# Side-chain replacements in a minibinder against YbeY

A phenylalanine on a loop, flanked by a glutamate and an isoleucine, is the landmark of this site on the bacterial endoribonuclease YbeY. Beside that loop lie strands with mixed nonpolar and charged side chains, and a helical stretch rich in basic residues. The binder is a helical protein of 80 residues. Every structure and binding effect here is a prediction, and none of these binders has been made or tested.

Target sequence: MPKVQIRNLQRKMVDTEFLGKVASMVLNDNLASRKKKEISIALVDIKRMARLNEKFRRVKEPTDVLAFPLGGEFISTENLLGEVVVSVDKAEEQARERGHSLESELALLTVHGVLHLLGYTDEDEDKRKIMQDKEEKILHFFRIELSSERREINEREKE

Starting binder: MEEKSEEERLRERLRREFRKFYEEMLEAAEKYPDVEDIIWEAYLLFVAAVASAENIEEFKEDLRELRRSFDRLVKRLKKQ

Predicted complex (target, then binder):
Amino acid sequence: MPKVQIRNLQRKMVDTEFLGKVASMVLNDNLASRKKKEISIALVDIKRMARLNEKFRRVKEPTDVLAFPLGGEFISTENLLGEVVVSVDKAEEQARERGHSLESELALLTVHGVLHLLGYTDEDEDKRKIMQDKEEKILHFFRIELSSERREINEREKE
Amino acid sequence: MEEKSEEERLRERLRREFRKFYEEMLEAAEKYPDVEDIIWEAYLLFVAAVASAENIEEFKEDLRELRRSFDRLVKRLKKQ
């Protein structure tokens, strides 16, 4: 069975057991059941997210979720797929804008980040559709329905 | 000759250092629960650095800096 470790490094109350179940479902739906894989998820405030984004300067501006896959050519860990970092502050802001709960938004961002650790991308329309379909499948299992504006969540980059 | 390149030997050393550092962080988090958040912040920075390195020299410098910072933290914790 895959292992999901979630660390709440910010002050707002979050149901980490629920998010753990969401992440586990993504892994179970996308991994061979014989392999033991791990992921780590960190829930952070906007200051910590900004520091990570600034220090590591990827193509994205400060954002709602970052994925740090491990297993590249320089360092390979056999069990740890990587880390997902979710800004609870940004998720709360986005949940208000889209008219759904913080928990629903955190679930979406968790699914999105874990799919990136599994190698999915959203760099073109076809790949984006594949990710969105997988996100919808997982969220539907947890009875989460989101607005038709899921594309804005997946492409939130600057602002 | 069966010699590994300088780069491959460096990769192997860095992999060992990565595993050792990871294990030390886990031990510190268990031993010093009062500062667990600080230790997990260091872990997060470590994972982000490893995942973001574009070349082996960048990874080496990131690991060296994180190792120094963590060693200073642990030294302070042992004095208390």

Each variant is compared with the parent sequence, meaning the best design so far. Replacements always refer to the binder.

## 1. E41G

This replacement is predicted to be harmless, and the parent sequence stays. Glu41, in the binder's second helix, packs against the target's Arg48 and forms a salt bridge with it, whereas glycine only grazes that arginine. The charge pair looks attractive but appears dispensable.

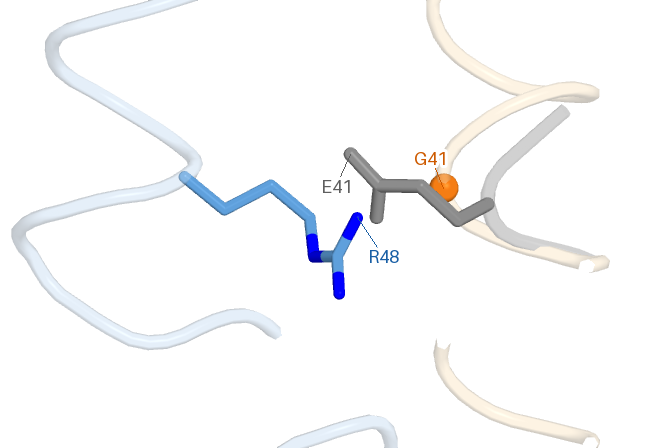
E41G beside target Arg48, with the old side chain in gray, the new one in orange and target residues in blue. Throughout, dashed lines are the polar contacts of just the one model drawn; the text follows the consensus of the predictions, so the two can differ.

## 2. A49P

A49P comes out behind in the prediction and is dropped. Ala49 rests against the target's Phe56, but with proline the complex cannot be modelled reliably. Proline lacks the backbone NH needed for helical hydrogen bonding, so distortion of the second helix is a plausible cause.

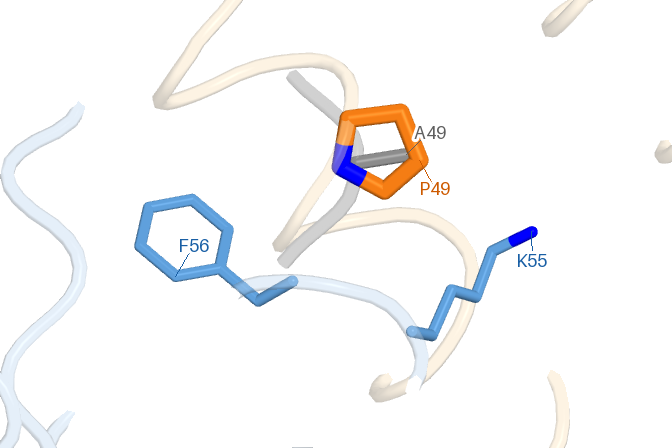
A49P with target Lys55 and Phe56.

## 3. W40R and E54N

The pair is computed to be unfavorable and is not kept. Trp40, in the second helix, lies against the target's Arg7 and Leu9. Arginine still reaches Arg7, but loses Leu9 and puts two positive charges close together. In the binder's loop, Asn54 gives up the faint contact Glu54 has with target Phe74. Repulsion at position 40 is a reasonable suspect, though the two effects cannot be separated.

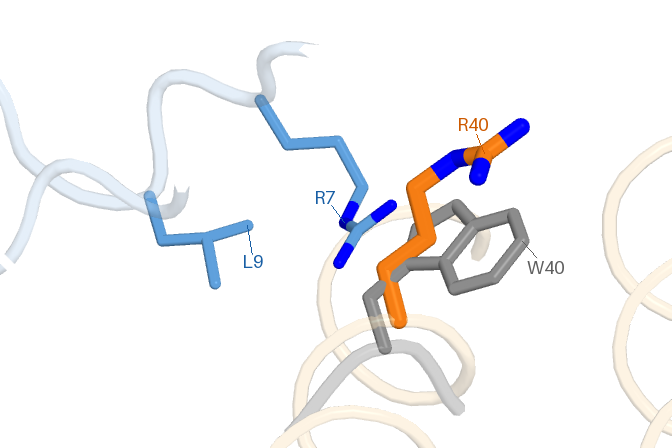
W40R with target Arg7 and Leu9.

## 4. I56V

The predicted effect is neutral, so Ile56 remains. From the binder's third helix, isoleucine packs against the target's Phe74. Valine, one carbon smaller, only brushes the ring, which suggests that this particular contact has some slack.

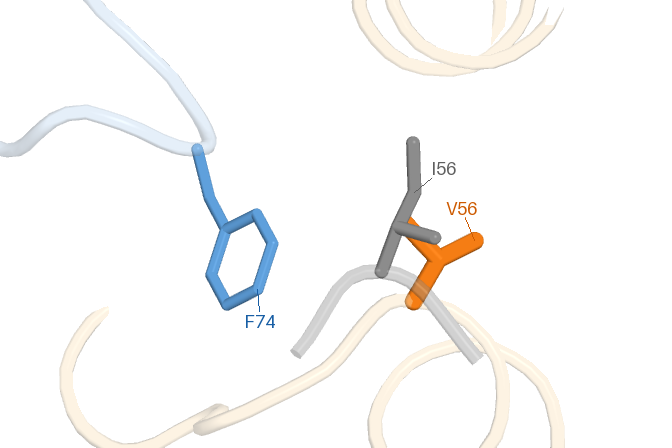
I56V with target Phe74.

## 5. Y43H

Y43H comes out level in the prediction and is not adopted. Tyr43, in the second helix, skims the target's Arg7, Ser40, Leu80 and Glu83. The smaller histidine keeps only the light touches on Ser40 and Glu83. With such marginal contacts, there is probably little to lose.

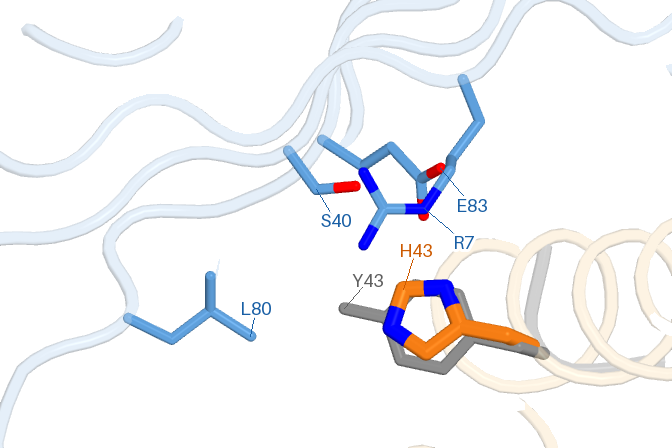
Y43H among target Arg7, Ser40, Leu80 and Glu83.

## 6. R15W

This replacement is computed to make no real difference, leaving the parent sequence in place. Arg15, in the first helix, hovers at the edge of the target loop from Glu73 to Ser76. Tryptophan settles against Ser76, but a small polar residue presumably offers little to a large aromatic ring.

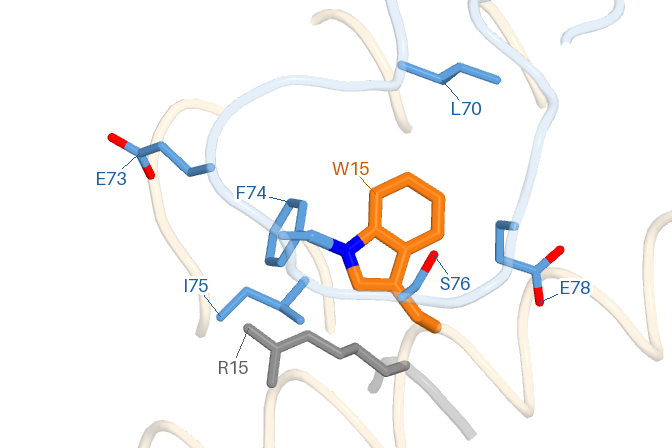
R15W beside the target loop, including Glu73, Phe74, Ile75 and Ser76.

## 7. L44R

L44R is predicted to be very harmful and is discarded. Leu44, in the second helix, nestles among the target's Ala42, Leu52 and Glu83. The variant gives no trustworthy bound structure. Although Glu83 might seem a partner for arginine, the likelier reading is that a long, charged side chain suits this partly greasy patch poorly, especially with the target's Arg48 nearby.

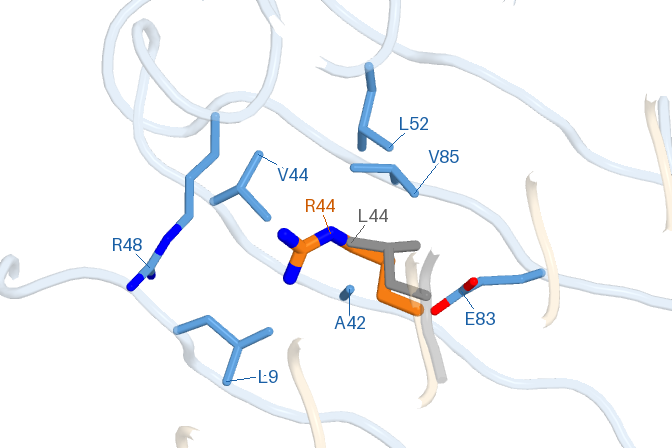
L44R with target residues including Ala42, Arg48, Leu52 and Glu83.

## 8. N55P

Proline here is predicted to be harmless, though it is not carried forward. Asn55, in the loop between the binder's second and third helices, has a slight contact with target Phe74 that proline lacks. Binder Arg15 and Phe46 take over from Arg11 and Ile56 in packing on that ring, and binder Asp62 gains a salt bridge to target Lys55. The gains and losses seem to balance, and a loop usually accommodates proline more readily than a helix does.

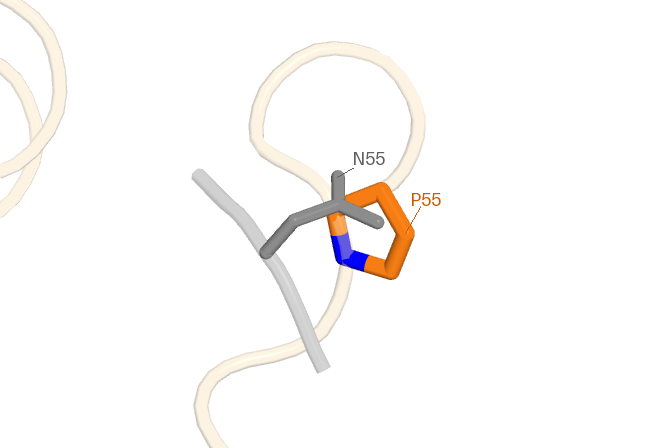
N55P, with the old binder laid onto the new pose and no target residue near enough to draw.

## 9. A51Y

The predicted effect is negligible, and the parent sequence stands. Ala51, late in the second helix, contacts the target's Phe68, while tyrosine also reaches Phe56 and Pro69. Binder Arg15 gains a hydrogen bond to the target's Glu73 backbone and binder Leu45 meets target Leu52, but binder Val50 loses target Leu70. There is apparently room for a ring here, without a net reward.

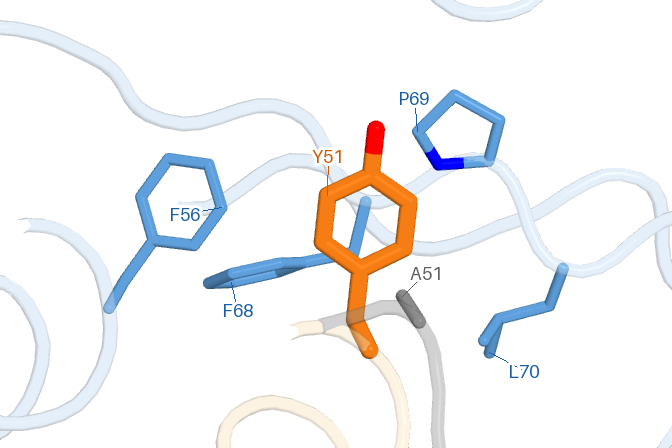
A51Y with target Phe56, Phe68, Pro69 and Leu70.

## 10. R11F and E41R

Together these come out behind in the prediction and are dropped. In the parent sequence, Arg11 of the first helix hydrogen-bonds to the target's Glu73 backbone and packs on Phe74, while Glu41 pairs with target Arg48. The variant has no dependable pose. Phenylalanine cannot make that side-chain hydrogen bond, and Arg41 would face a like charge. Since glycine is tolerated at 41, any harm there would more likely come from repulsion than from the lost salt bridge.

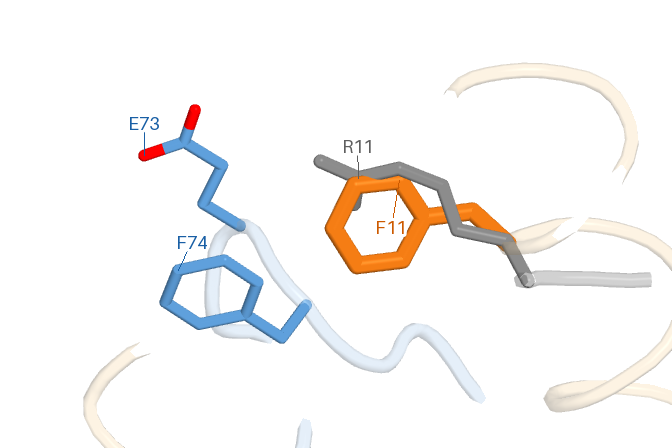
R11F with target Glu73 and Phe74.

## 11. R11H

R11H is computed to be neutral and is not retained. Histidine keeps the packing on target Phe74 but loses the hydrogen bond to the Glu73 backbone, while binder Ala53 also comes against Phe74. That hydrogen bond therefore seems optional, at least when the ring stays covered.

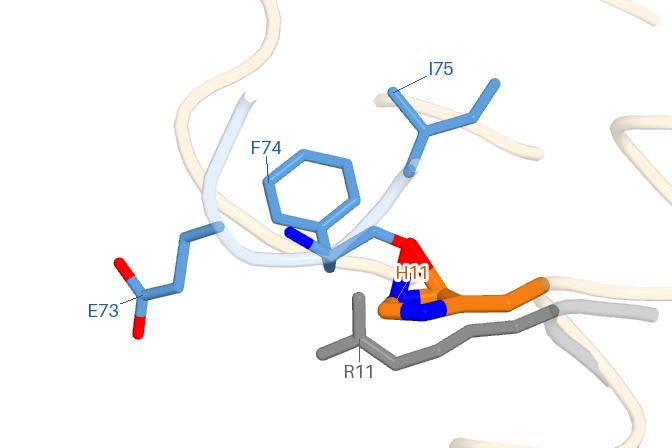
R11H with target Glu73, Phe74 and Ile75, the old binder laid onto the new pose.

## 12. E41P

The predicted effect is strongly negative, so Glu41 stays. The parent's salt bridge to target Arg48 gives way to a complex that cannot be placed with confidence. Glycine removes the same bridge without penalty, which points to proline's effect on the backbone of the second helix.

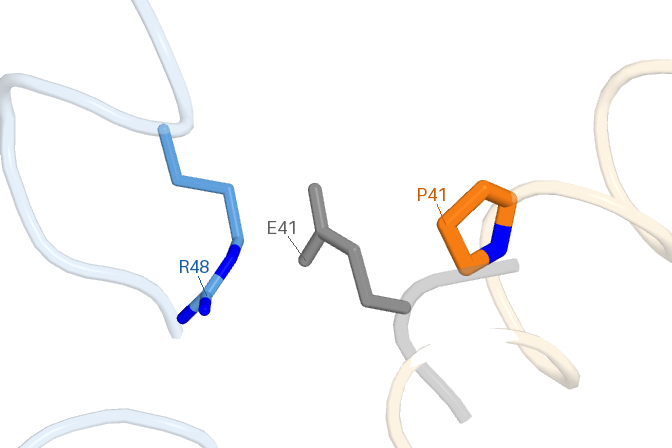
E41P beside target Arg48, with the variant laid onto the earlier design's pose.

## 13. L44M and E54I

This variant is predicted to be harmless but does not displace the parent sequence. Met44 keeps the target's Glu83 and trades Ala42 and Leu52 for Phe68, while Ile54 loses the glancing contact with target Phe74. Elsewhere, binder Tyr22 meets target Glu38, and binder Glu36 forms a salt bridge with target Arg7 and packs on Leu9. The result fits the idea that position 44 accepts a flexible nonpolar side chain.

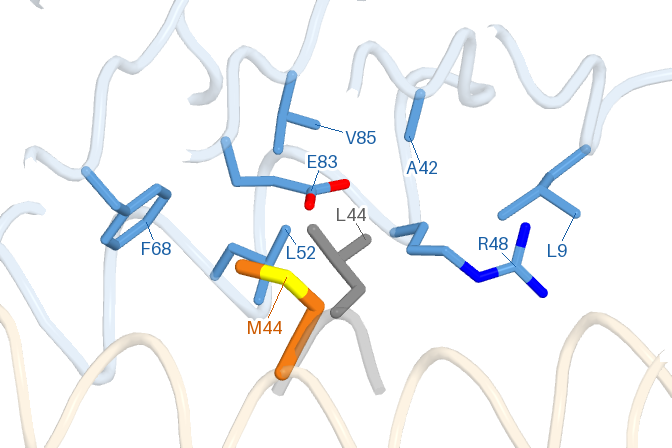
L44M with target residues including Ala42, Leu52, Phe68 and Glu83.

## 14. L63Y

L63Y comes out ahead in the prediction and becomes the parent sequence. Position 63 is in the third helix, and neither leucine nor tyrosine has a stable contact with the target. The contacts do not explain the gain, though tyrosine might alter how the binder's helices sit together.

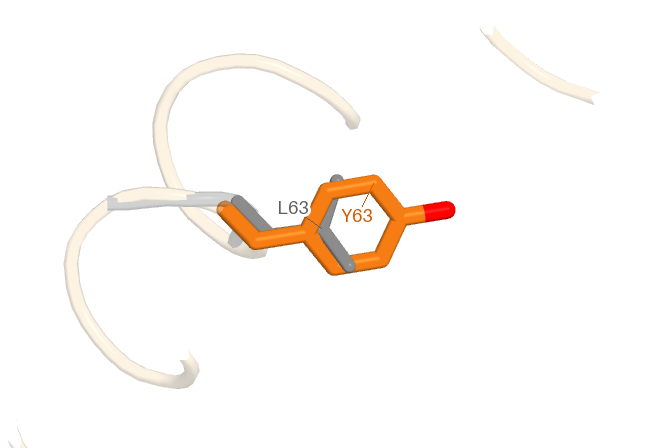
L63Y, with no target residue close enough to be drawn.

## 15. R11D and A48Y

The combination is computed to be unfavorable, and the L63Y parent remains. Arg11 now hydrogen-bonds to the backbone of target Glu73 and Phe74 and packs on Phe74, all of which aspartate loses. In the second helix, Ala48 contacts target Phe68, whereas Tyr48 also packs on Lys55 and Phe56 and hydrogen-bonds to their backbone.

Meanwhile binder Leu44, Ser52 and Phe59 lose their contacts with target Ala42, Phe56 and Phe74, respectively. The bulky tyrosine may shift the helix, or aspartate may be unwelcome near the target's Glu73. Either way, new hydrogen bonds do not guarantee a better design.

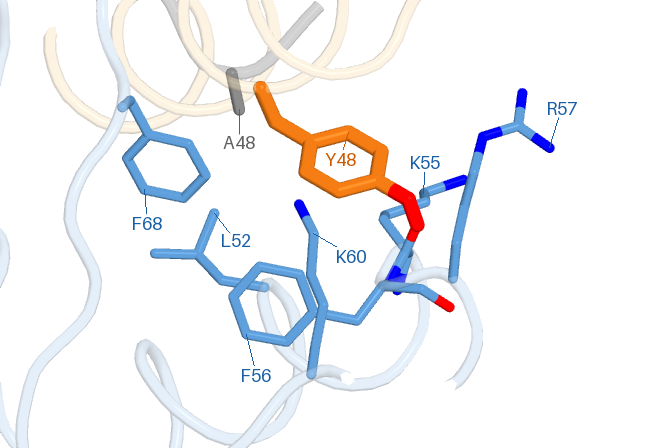
A48Y with target residues including Lys55, Phe56 and Phe68.

## 16. L14Q and L44N

These replacements are predicted to be harmful and are set aside. Gln14, in the first helix, loses leucine's faint touch on target Ile75. Asn44 exchanges packing on target Ala42 and Glu83 for hydrogen bonds to Arg48 and Glu83 and contact with Leu52. Binder Tyr43 loses its own hydrogen bond to Glu83, while binder Arg15 gains packing on target Phe74. A nonpolar preference at 44 would fit the arginine and methionine results too, but L14Q may share the cost.

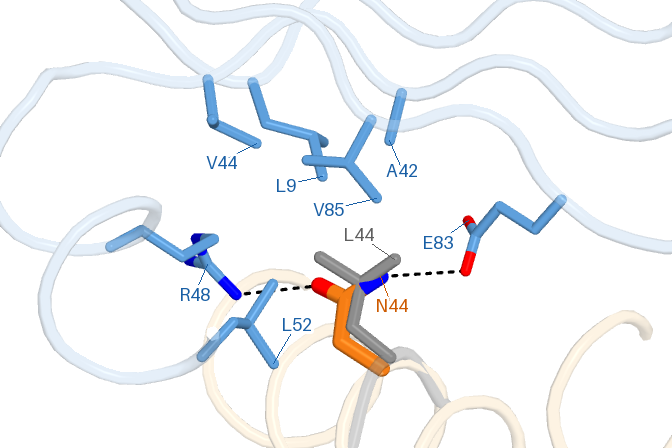
L44N with target residues including Ala42, Arg48, Leu52 and Glu83.

## 17. F59L and R64L

The predicted effect is strongly positive, and both third-helix replacements join L63Y in the parent sequence. Phe59 packs on the target's Phe74 and Ile75, whereas Leu59 keeps only Phe74. Binder Tyr22 now reaches Ile75, and binder Glu41 packs against target Arg51. Position 64 has no lasting target contact with either side chain.

A smaller residue at 59 may let the target loop settle more comfortably against the binder. Leu64 could also act through the binder's own fold, so neither replacement can take the credit alone.

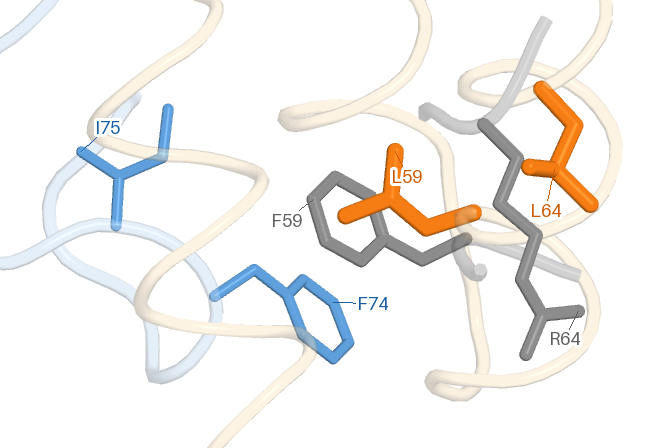
F59L and R64L, with target Phe74 and Ile75.

## 18. Y22V and L59W

This pair comes out far behind in the prediction, so the parent sequence is kept. Tyr22, in the first helix, packs on the target's Ile75 and Leu80, and valine holds neither. Trp59 contacts both Phe74 and Ile75, much as phenylalanine did. Binder Glu41 loses its packing on target Arg51, and binder Val47 loses target Phe68. The missing tyrosine, crowding by tryptophan, or both could be responsible.

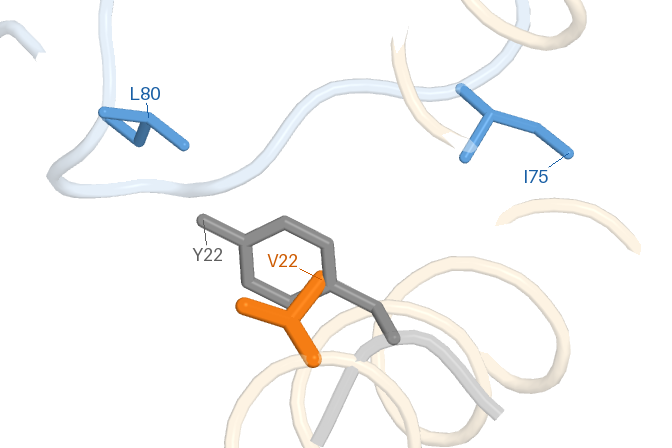
Y22V with target Ile75 and Leu80.

## 19. A49E and K60R

The variant is computed to be unfavorable and is not kept. Glu49 packs on the target's Lys55 and forms a salt bridge with it, but gives up alanine's contact with Phe56. Binder position 60, in the third helix, has no persistent target contact as lysine or arginine. A charge pair may be poor compensation for snug nonpolar packing, although K60R could contribute.

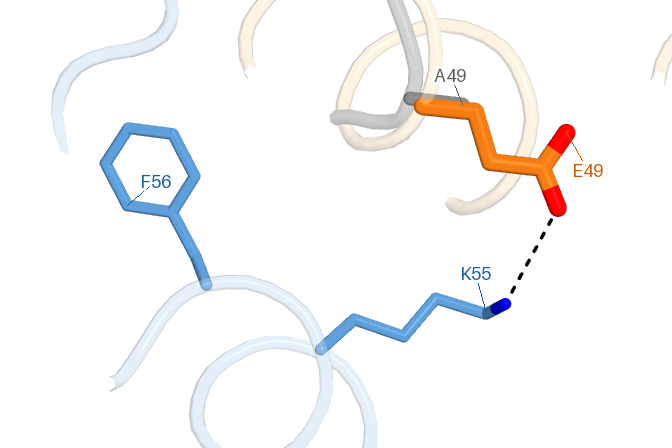
A49E with target Lys55 and Phe56.

## The best design

Variant 17, carrying F59L, L63Y and R64L, is the best overall. It comes out far ahead of the starting binder in the prediction, with a confidently modelled interface. Of its changed residues, only Leu59 steadily touches the target.

Final sequence: MEEKSEEERLRERLRREFRKFYEEMLEAAEKYPDVEDIIWEAYLLFVAAVASAENIEELKEDYLELRRSFDRLVKRLKKQ

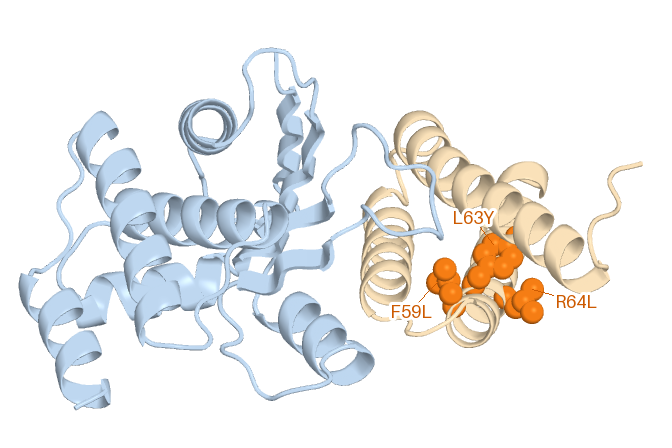
The whole final complex, with the target in pale blue, the binder in pale orange and side chains that differ from the start as orange spheres.

## What this target wants from a binder

The predictions favor an intact second helix presenting a mostly nonpolar face. Binder Leu44 sits among target Ala42, Arg48, Leu52 and Glu83, and methionine appears acceptable there. Binder Leu45, Val47, Ala48, Ala49, Val50 and Ala51 cover the surface formed by target Phe56, Phe68, Pro69, Leu70 and Ile75. Alanine is the best-supported choice at 48 and 49, while 51 tolerates tyrosine. Binder Trp40 supplies an uncharged ring against target Arg7 and Leu9.

On the target loop, the predictions favor surrounding Phe74, here with binder Arg15, Phe18, Ala53, Ile56 and Leu59, while binder Tyr22 covers Ile75 and Leu80. Leucine at 59 and tyrosine at 22 are preferred on the evidence of paired replacements only. Tyr63 and Leu64 are worth keeping despite lying off the interface.

Salt bridges link binder Glu41 to target Arg48 and Arg51, and binder Glu54 and Glu58 to target Arg58, but the variants give little reason to chase such pairs. The predictions argue most directly against proline at binder positions 41 and 49 and arginine at 44. Less certainly, they discourage asparagine at 44, aspartate at 11, and positive charge at 40 or 41, facing the target's arginines.